A binder to the DUF3761 domain-containing protein from Chromatiaceae faces a mixed surface. Prolines, aromatic rings and aliphatic side chains lie among charged and hydrogen-bonding groups, so it must cover nonpolar patches without stranding their polar neighbors.

Target sequence: MRRFTLVFQLLAAWSILLLADPVWSDPKPHPMIKYGRCPSSYRVSGDYCVPSSRSAFAVEKRGRCPSGYFVSGDYCVAGSRARMAIPKVGRCPSGWTVSGDYCLERR

Starting minibinder, 89 residues: QKLSKKEKRKLKKVKKIMKKAQKLYEQLVKLLAQKGKSKKQKRQIKRIVKKLYKILKKGIKKYPNYVPSKMWFYYYIVRQHYKFFKKKQ

In silico complex, binder last:
Amino acid sequence: MRRFTLVFQLLAAWSILLLADPVWSDPKPHPMIKYGRCPSSYRVSGDYCVPSSRSAFAVEKRGRCPSGYFVSGDYCVAGSRARMAIPKVGRCPSGWTVSGDYCLERR
Amino acid sequence: QKLSKKEKRKLKKVKKIMKKAQKLYEQLVKLLAQKGKSKKQKRQIKRIVKKLYKILKKGIKKYPNYVPSKMWFYYYIVRQHYKFFKKKQ
Repeated sequence: MRRFTLVFQLLAAWSILLLADPVWSDPKPHPMIKYGRCPSSYRVSGDYCVPSSRSAFAVEKRGRCPSGYFVSGDYCVAGSRARMAIPKVGRCPSGWTVSGDYCLERR
Repeated sequence: QKLSKKEKRKLKKVKKIMKKAQKLYEQLVKLLAQKGKSKKQKRQIKRIVKKLYKILKKGIKKYPNYVPSKMWFYYYIVRQHYKFFKKKQ
């Protein structure tokens, strides 16, 4: 009989976690300004590199790629465990880590 | 470990900003993905980029300790587009 109470409490905890929107935890591919050769799987469209359904998250290459990213064209493409990266403009935001010319989301 | 009433209000405001930003961003992505853009569509892209930049920048400035990582991410993506259009004038 106590097993049903325990399961109910665990389901309630998981419901609270579902209210925290996890869709914001992983980077999503996005259209980028074309600064040279687009990354693999991206389509050239005028001044833009546009992702397809198979594209990984990518950022403009600025010197060395950040930790967990691989070079593809003139861009850095996220590997399977890469943290979200944004270009470093001045200081990184609170809760982000410097990685060369990028800020990486803290894990 | 309960959030205060004031903190809940700030998070609600940020969530509302992000909902609006996400809607505009989806419109922007659709326009950017189109082949052979008309002059009207290019103007629409510039207008959406400016609006997105303004609402994201204002939200980050007003609620800096409540900004989720995705909001920072959208801000810097949109900022790149905004800066590109300013250079092209």

All structures and binding changes here come from computer prediction, not laboratory measurement. Each variant is made from the current lead, the best design up to that point.

## Position 29

Is asparagine in place of the binder's Val29 neutral for predicted binding? No, it is beneficial, and this variant becomes the current lead. Both side chains rest against target Pro31 from helix 1, so the local contact does not explain the gain. Elsewhere, binder Phe73 now reaches target Pro27, which may contribute.

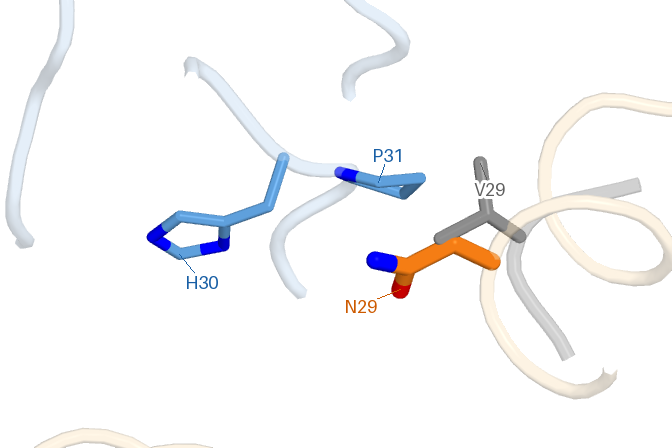
Asparagine (orange) in place of Val29 (gray), with target His30 and Pro31 (blue). These views use one predicted model apiece and draw its polar contacts as dashes; the text goes by what most predictions agree on, which may be fewer bonds.

## Position 81

Does methionine in place of His81 enhance predicted affinity over the current lead? No, it diminishes it. This helix 3 position still touches target Ile33. New contacts form elsewhere with target Ser45 and Tyr48, but binder Lys70 and Trp72 stop packing against target Trp24 and Trp96, respectively, perhaps a poor trade.

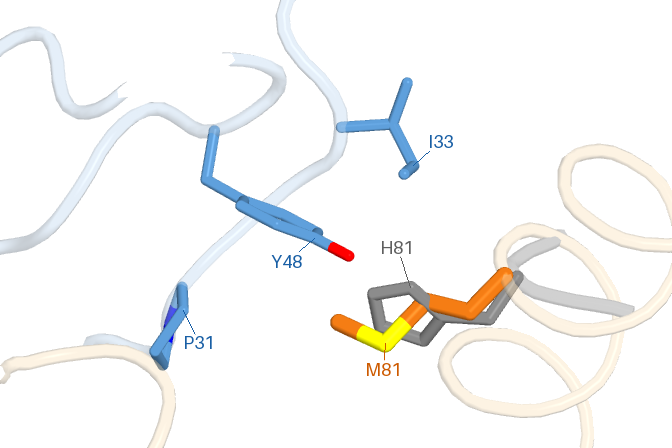
Methionine in place of His81, with target Pro31, Ile33 and Tyr48.

## Position 29

Does phenylalanine in place of Asn29 help, hurt or do neither? It hurts modelled binding. The ring keeps the contact with target Pro31 and adds target His30, but touching more need not mean fitting better, and it may be too bulky here.

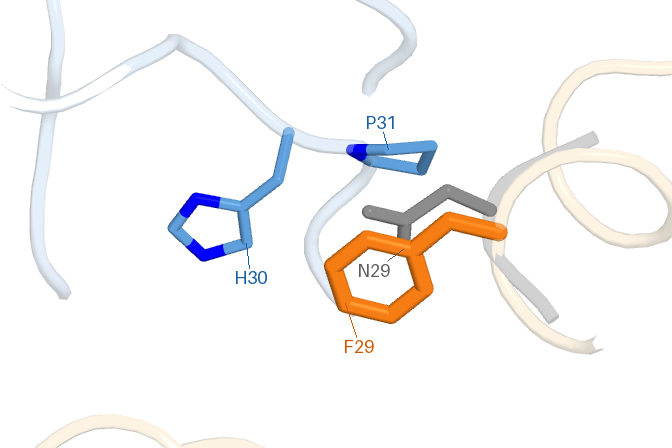
Phenylalanine in place of Asn29, with target His30 and Pro31.

## Position 84

Is isoleucine in place of Phe84 a neutral mutation? No, it is predicted to be severely detrimental. The helix 3 phenylalanine lies against target Ile33 and Asp47, a span that a shorter, branched side chain may not cover. The variant cannot be placed reliably on the target, so its contacts are unknown.

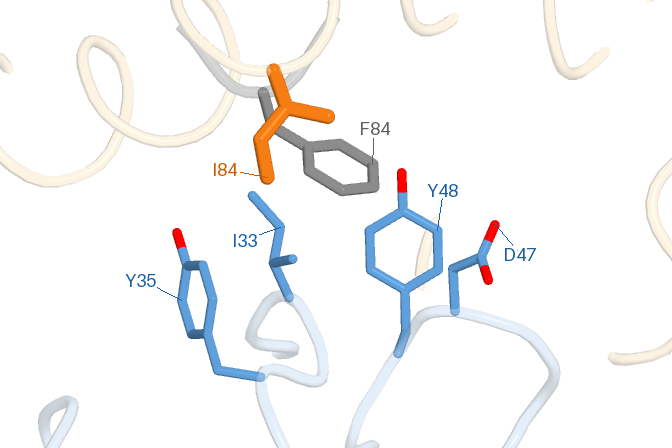
Isoleucine in place of Phe84, with target Ile33, Tyr35, Asp47 and Tyr48.

## Positions 77 and 80

Do asparagine in place of Ile77 and isoleucine in place of Gln80 enhance computed affinity? Yes, and both helix 3 mutations are carried forward. Position 77 stays against target His30, while Ile80 leans on target Glu60, which glutamine only grazes. Binder Tyr25 gains a hydrogen bond to target His30 and binder Tyr76 meets target Pro87, though binder Phe73 leaves target Pro27. Neither mutation can be credited alone.

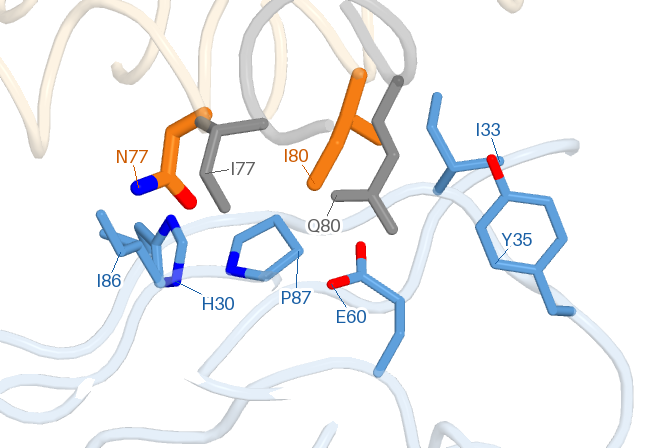
Asparagine in place of Ile77 and isoleucine in place of Gln80, with target His30, Glu60 and Pro87.

## Position 29

How does histidine in place of Asn29 rate: helpful, harmful or neutral? It is very harmful to predicted binding. Like phenylalanine, it touches target His30 as well as Pro31, and binder Tyr25 loses its hydrogen bond to that target histidine. Both results suggest that a ring crowds this spot.

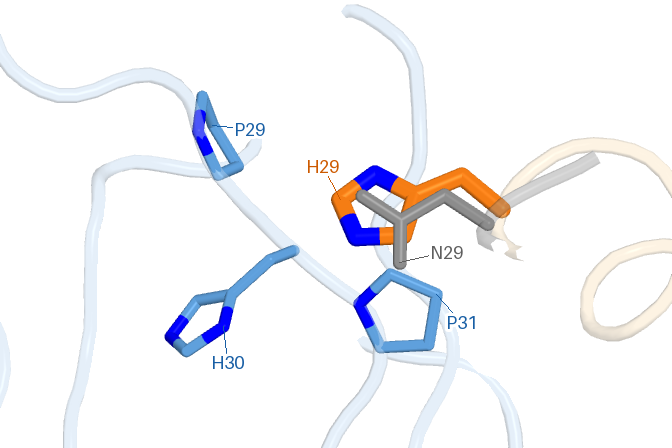
Histidine in place of Asn29, with target Pro29, His30 and Pro31.

## Position 79

Is leucine in place of Arg79 neutral as far as modelled binding goes? No, it is detrimental. Arginine extends from helix 3 to target Val89, whereas leucine finds no lasting partner, and binder Lys35 also parts from target Arg43. Reach may matter more here than hydrophobicity.

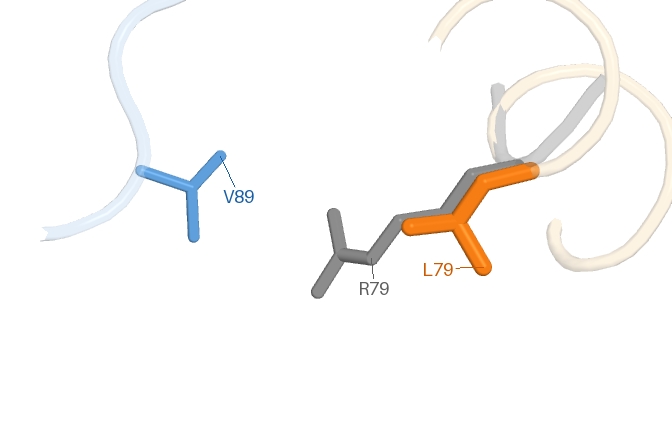
Leucine in place of Arg79, with target Val89.

## Position 80

Does threonine in place of Ile80 raise expected affinity? No, it lowers it. Isoleucine packs against target Glu60, while the smaller threonine only skims target Ile33, Tyr35 and Glu60, probably leaving space unfilled. Target His30 gains a contact with binder Phe73 and swaps its hydrogen bond from binder Tyr25 to Asn77.

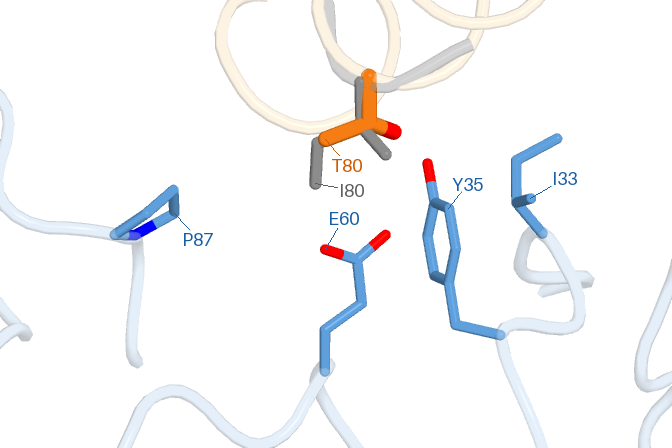
Threonine in place of Ile80, with target Ile33, Tyr35 and Glu60.

## Positions 3 and 68

Do isoleucine in place of Leu3 and alanine in place of Pro68 help, hurt or do neither? They hurt predicted binding badly. Neither loop position holds a steady target contact before or after, so contacts offer no explanation. Losing proline's rigidity just before helix 3 is one untested possibility.

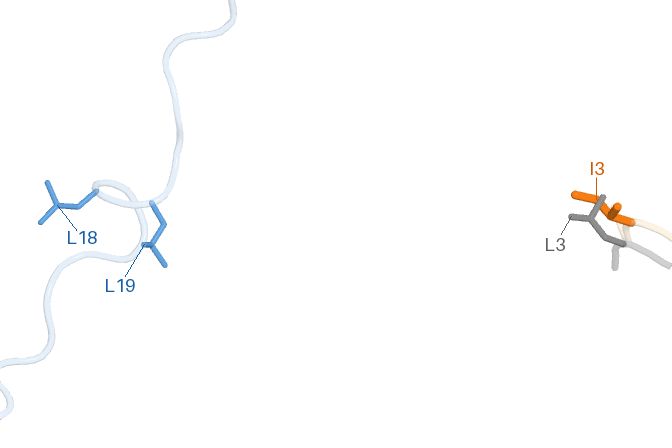
Isoleucine in place of Leu3, with target Leu18 and Leu19.

## Positions 33 and 84

Are serine in place of Ala33 and valine in place of Phe84 neutral together? No, computed binding is far weaker. In helix 1, serine preserves the backbone hydrogen bond to target Arg43. Valine keeps target Ile33 but loses Asp47, while binder Tyr25 loses its hydrogen bond and binder Tyr76 leaves target Pro87. This echoes isoleucine at position 84, although serine may share the blame.

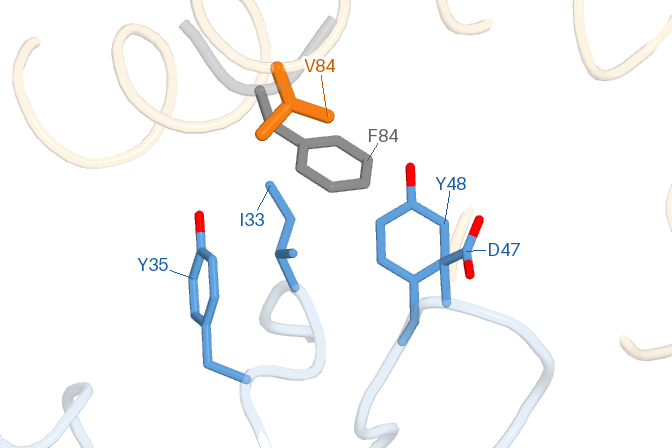
Valine in place of Phe84, with target Ile33 and Asp47.

## Positions 73 and 81

Does the variant with valine in place of Phe73 and phenylalanine in place of His81 show enhanced predicted affinity? Yes, and it becomes the current lead. On helix 3, position 73 gives up target Trp24, Met84 and Ile86, keeps Phe57 and adds Pro27. Phe81 spreads over target Pro31, Met32, Ile33 and Tyr48, where histidine meets only Ile33.

The binder shifts, bringing its Met18 to target Val23 and its Pro68 to target Trp24, while its Tyr25 trades hydrogen bonding for packing at target His30. A nonpolar ring plausibly suits the patch facing position 81, but the mutations are not tested separately.

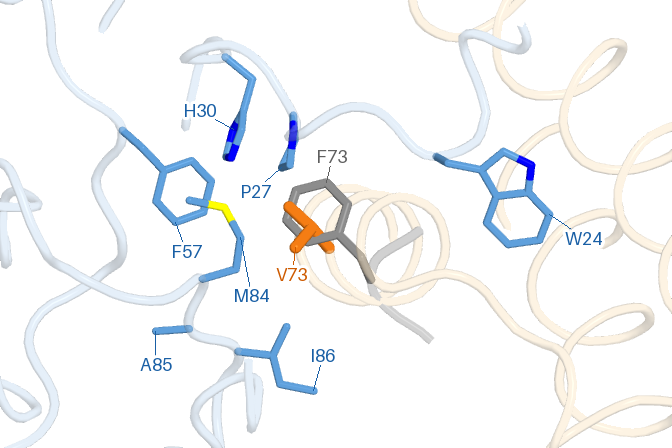
Valine in place of Phe73, with target Trp24, Pro27, Phe57, Met84 and Ile86.

## Positions 72 and 73

How do glycine in place of Trp72 and isoleucine in place of Val73 rate: helpful, harmful or neutral? They are predicted to be very harmful. In the current lead, Trp72 covers target Pro93 and Trp96, and Val73 meets target Pro27 and Phe57. The variant has no trustworthy bound arrangement. Glycine removes a broad ring and tends to loosen helices, a plausible cause, though isoleucine may contribute.

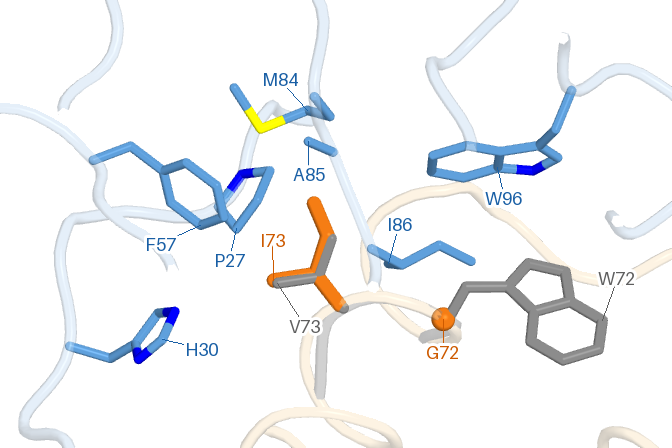
Glycine in place of Trp72 and isoleucine in place of Val73, overlaid on the earlier pose, with target Pro27, Phe57 and Trp96.

## Positions 15, 25, 35 and 85

Is it neutral to put asparagine in place of Lys15, lysine in place of Tyr25, aspartate in place of Lys35 and tryptophan in place of Phe85? No, modelled binding suffers greatly. Helix 1 loses both the Lys15 salt bridge to target Asp21 and the Tyr25 contact with target His30. Loop position 35 exchanges target Arg43 for a hydrogen bond to target Ser45, while position 85 on helix 3 stays against target Tyr48. The binder also shifts, losing contacts made by its Pro68 and Lys70. No single cause can be isolated.

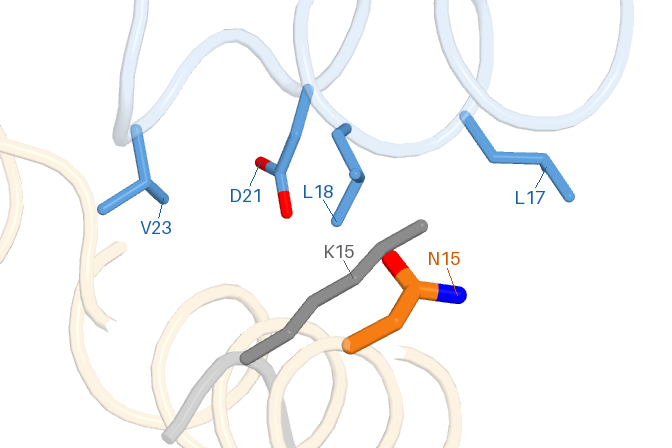
Asparagine in place of Lys15, with target Asp21 and Val23.

## Position 69

Does asparagine in place of Ser69 improve expected affinity? Yes, and the current lead takes it on. From helix 3, both residues sit against target Trp96 and Glu105 and hydrogen-bond to the glutamate. Asparagine adds a hydrogen bond to the tryptophan, suggesting that its longer side chain, with separate donor and acceptor groups, bridges the pair better.

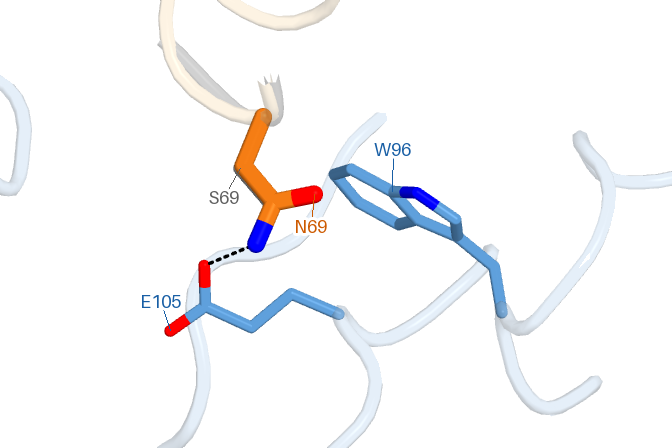
Asparagine in place of Ser69, with target Trp96 and Glu105.

## Positions 32, 35, 37 and 60

Do valine in place of Leu32, arginine in place of both Lys35 and Lys37, and threonine in place of Ile60 help, hurt or do neither? They help predicted binding, and all are kept. Loop residue Arg37 hydrogen-bonds to the backbone and side chain of target Ser45 and lies against target Tyr48, residues that lysine merely brushes. Binder Gln34 gains a backbone hydrogen bond to the same serine.

Val32 in helix 1 retains target Pro31 and Tyr48, Arg35 stays against target Arg43 despite their like charges, and position 60 in helix 2 remains off the interface. The new hydrogen bonds may explain the gain, but the credit belongs to the set.

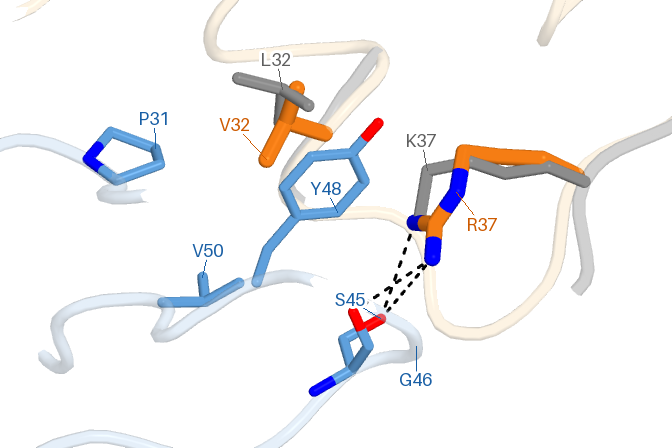
Valine in place of Leu32 and arginine in place of Lys37, with target Pro31, Ser45 and Tyr48.

## Positions 29 and 33

Are valine in place of Asn29 and glutamate in place of Ala33 neutral for computed binding? Yes, roughly, so the current lead stands. The contact with target Pro31 and the backbone hydrogen bond to target Arg43 persist. New packing at target Met84 and Glu60 may offset losses at target Val23 and Trp24.

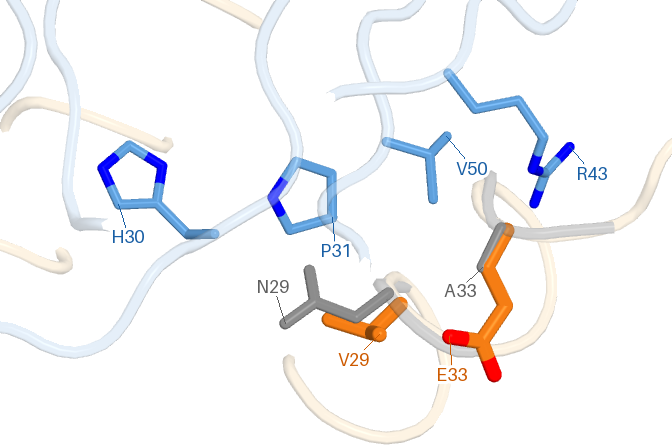
Valine in place of Asn29 and glutamate in place of Ala33, with target Pro31 and Arg43.

## Positions 11 and 35

Do glutamine in place of Leu11 and histidine in place of Arg35 enhance predicted affinity? No, it is comparable, and neither is kept. Histidine touches target Arg43 without the close like charge, but glutamine in helix 1 loses leucine's contact with target Trp24. Other contacts along target Pro22 to Trp24 lapse, while binder Val73 gains target Met84. These effects may cancel.

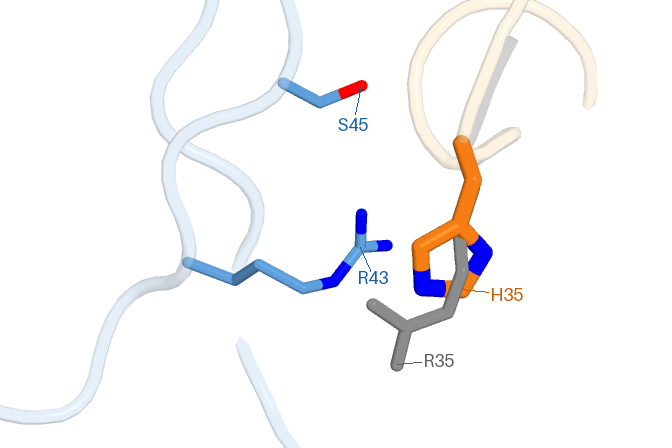
Histidine in place of Arg35, with target Arg43 and Ser45.

## Positions 65 and 77

How do aspartate in place of Asn65 and alanine in place of Asn77 rate: helpful, harmful or neutral? They harm modelled binding. Loop position 65 loses only a glancing touch on target Ser94. Alanine scarcely reaches target His30 and cannot make asparagine's hydrogen bond to the backbone of target Pro31, the likelier cause, though unproven. Binder Leu11, Tyr25 and Ile80 also lose interactions.

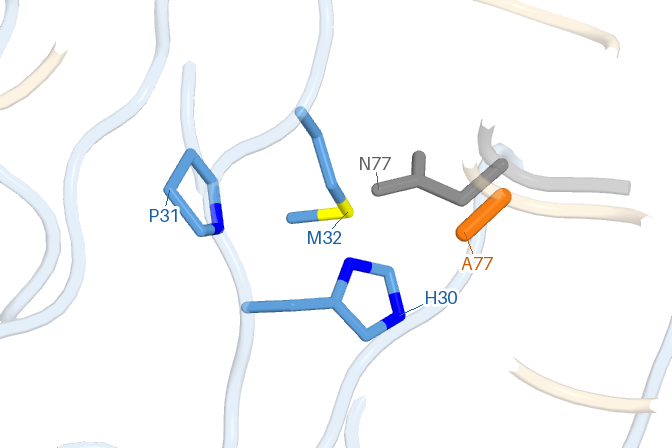
Alanine in place of Asn77, with target His30, Pro31 and Met32.

## What the target favors

The best design overall is the variant that introduces Val32, Arg35, Arg37 and Thr60, on top of Asn29, Asn69, Val73, Asn77, Ile80 and Phe81. It is predicted to bind far better than the start, with a confidently modelled interface.

Final sequence: QKLSKKEKRKLKKVKKIMKKAQKLYEQLNKLVAQRGRSKKQKRQIKRIVKKLYKILKKGTKKYPNYVPNKMWVYYYNVRIFYKFFKKKQ

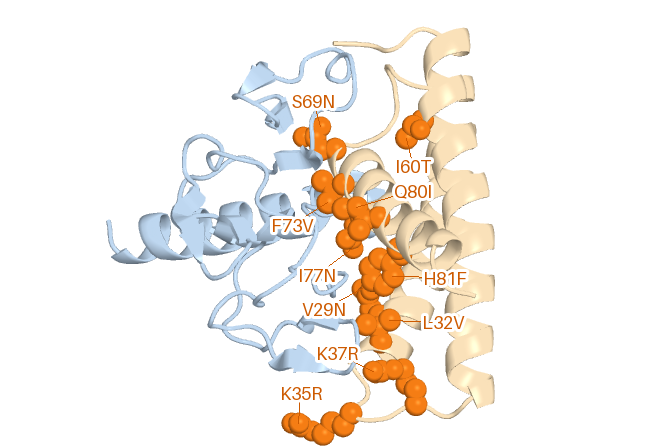
The final complex, with the target pale blue, the binder pale orange and side chains that differ from the start as orange spheres.

The predictions favor a largely nonpolar face on binder helix 3. It carries aromatic rings at position 72, against target Pro93 and Trp96, and at 81 and 84, around target Ile33. Between them lie valine at 73, tyrosine at 76, a long side chain at 79 and isoleucine at 80. Polar groups are favored where they find partners: asparagine at 69 for target Trp96 and Glu105, asparagine at 77 for the backbone of target Pro31, and arginine at 37 for target Ser45. Helix 1 adds lysine at 15 for target Asp21, tyrosine at 25 for target His30 and a compact residue at 29.

The predictions disfavor rings at binder position 29, methionine at 81 and smaller side chains at 79, 80 or 84. Stripping back positions 72 or 77 also looks costly, although this, like several of the preferences above, rests on mutations made together.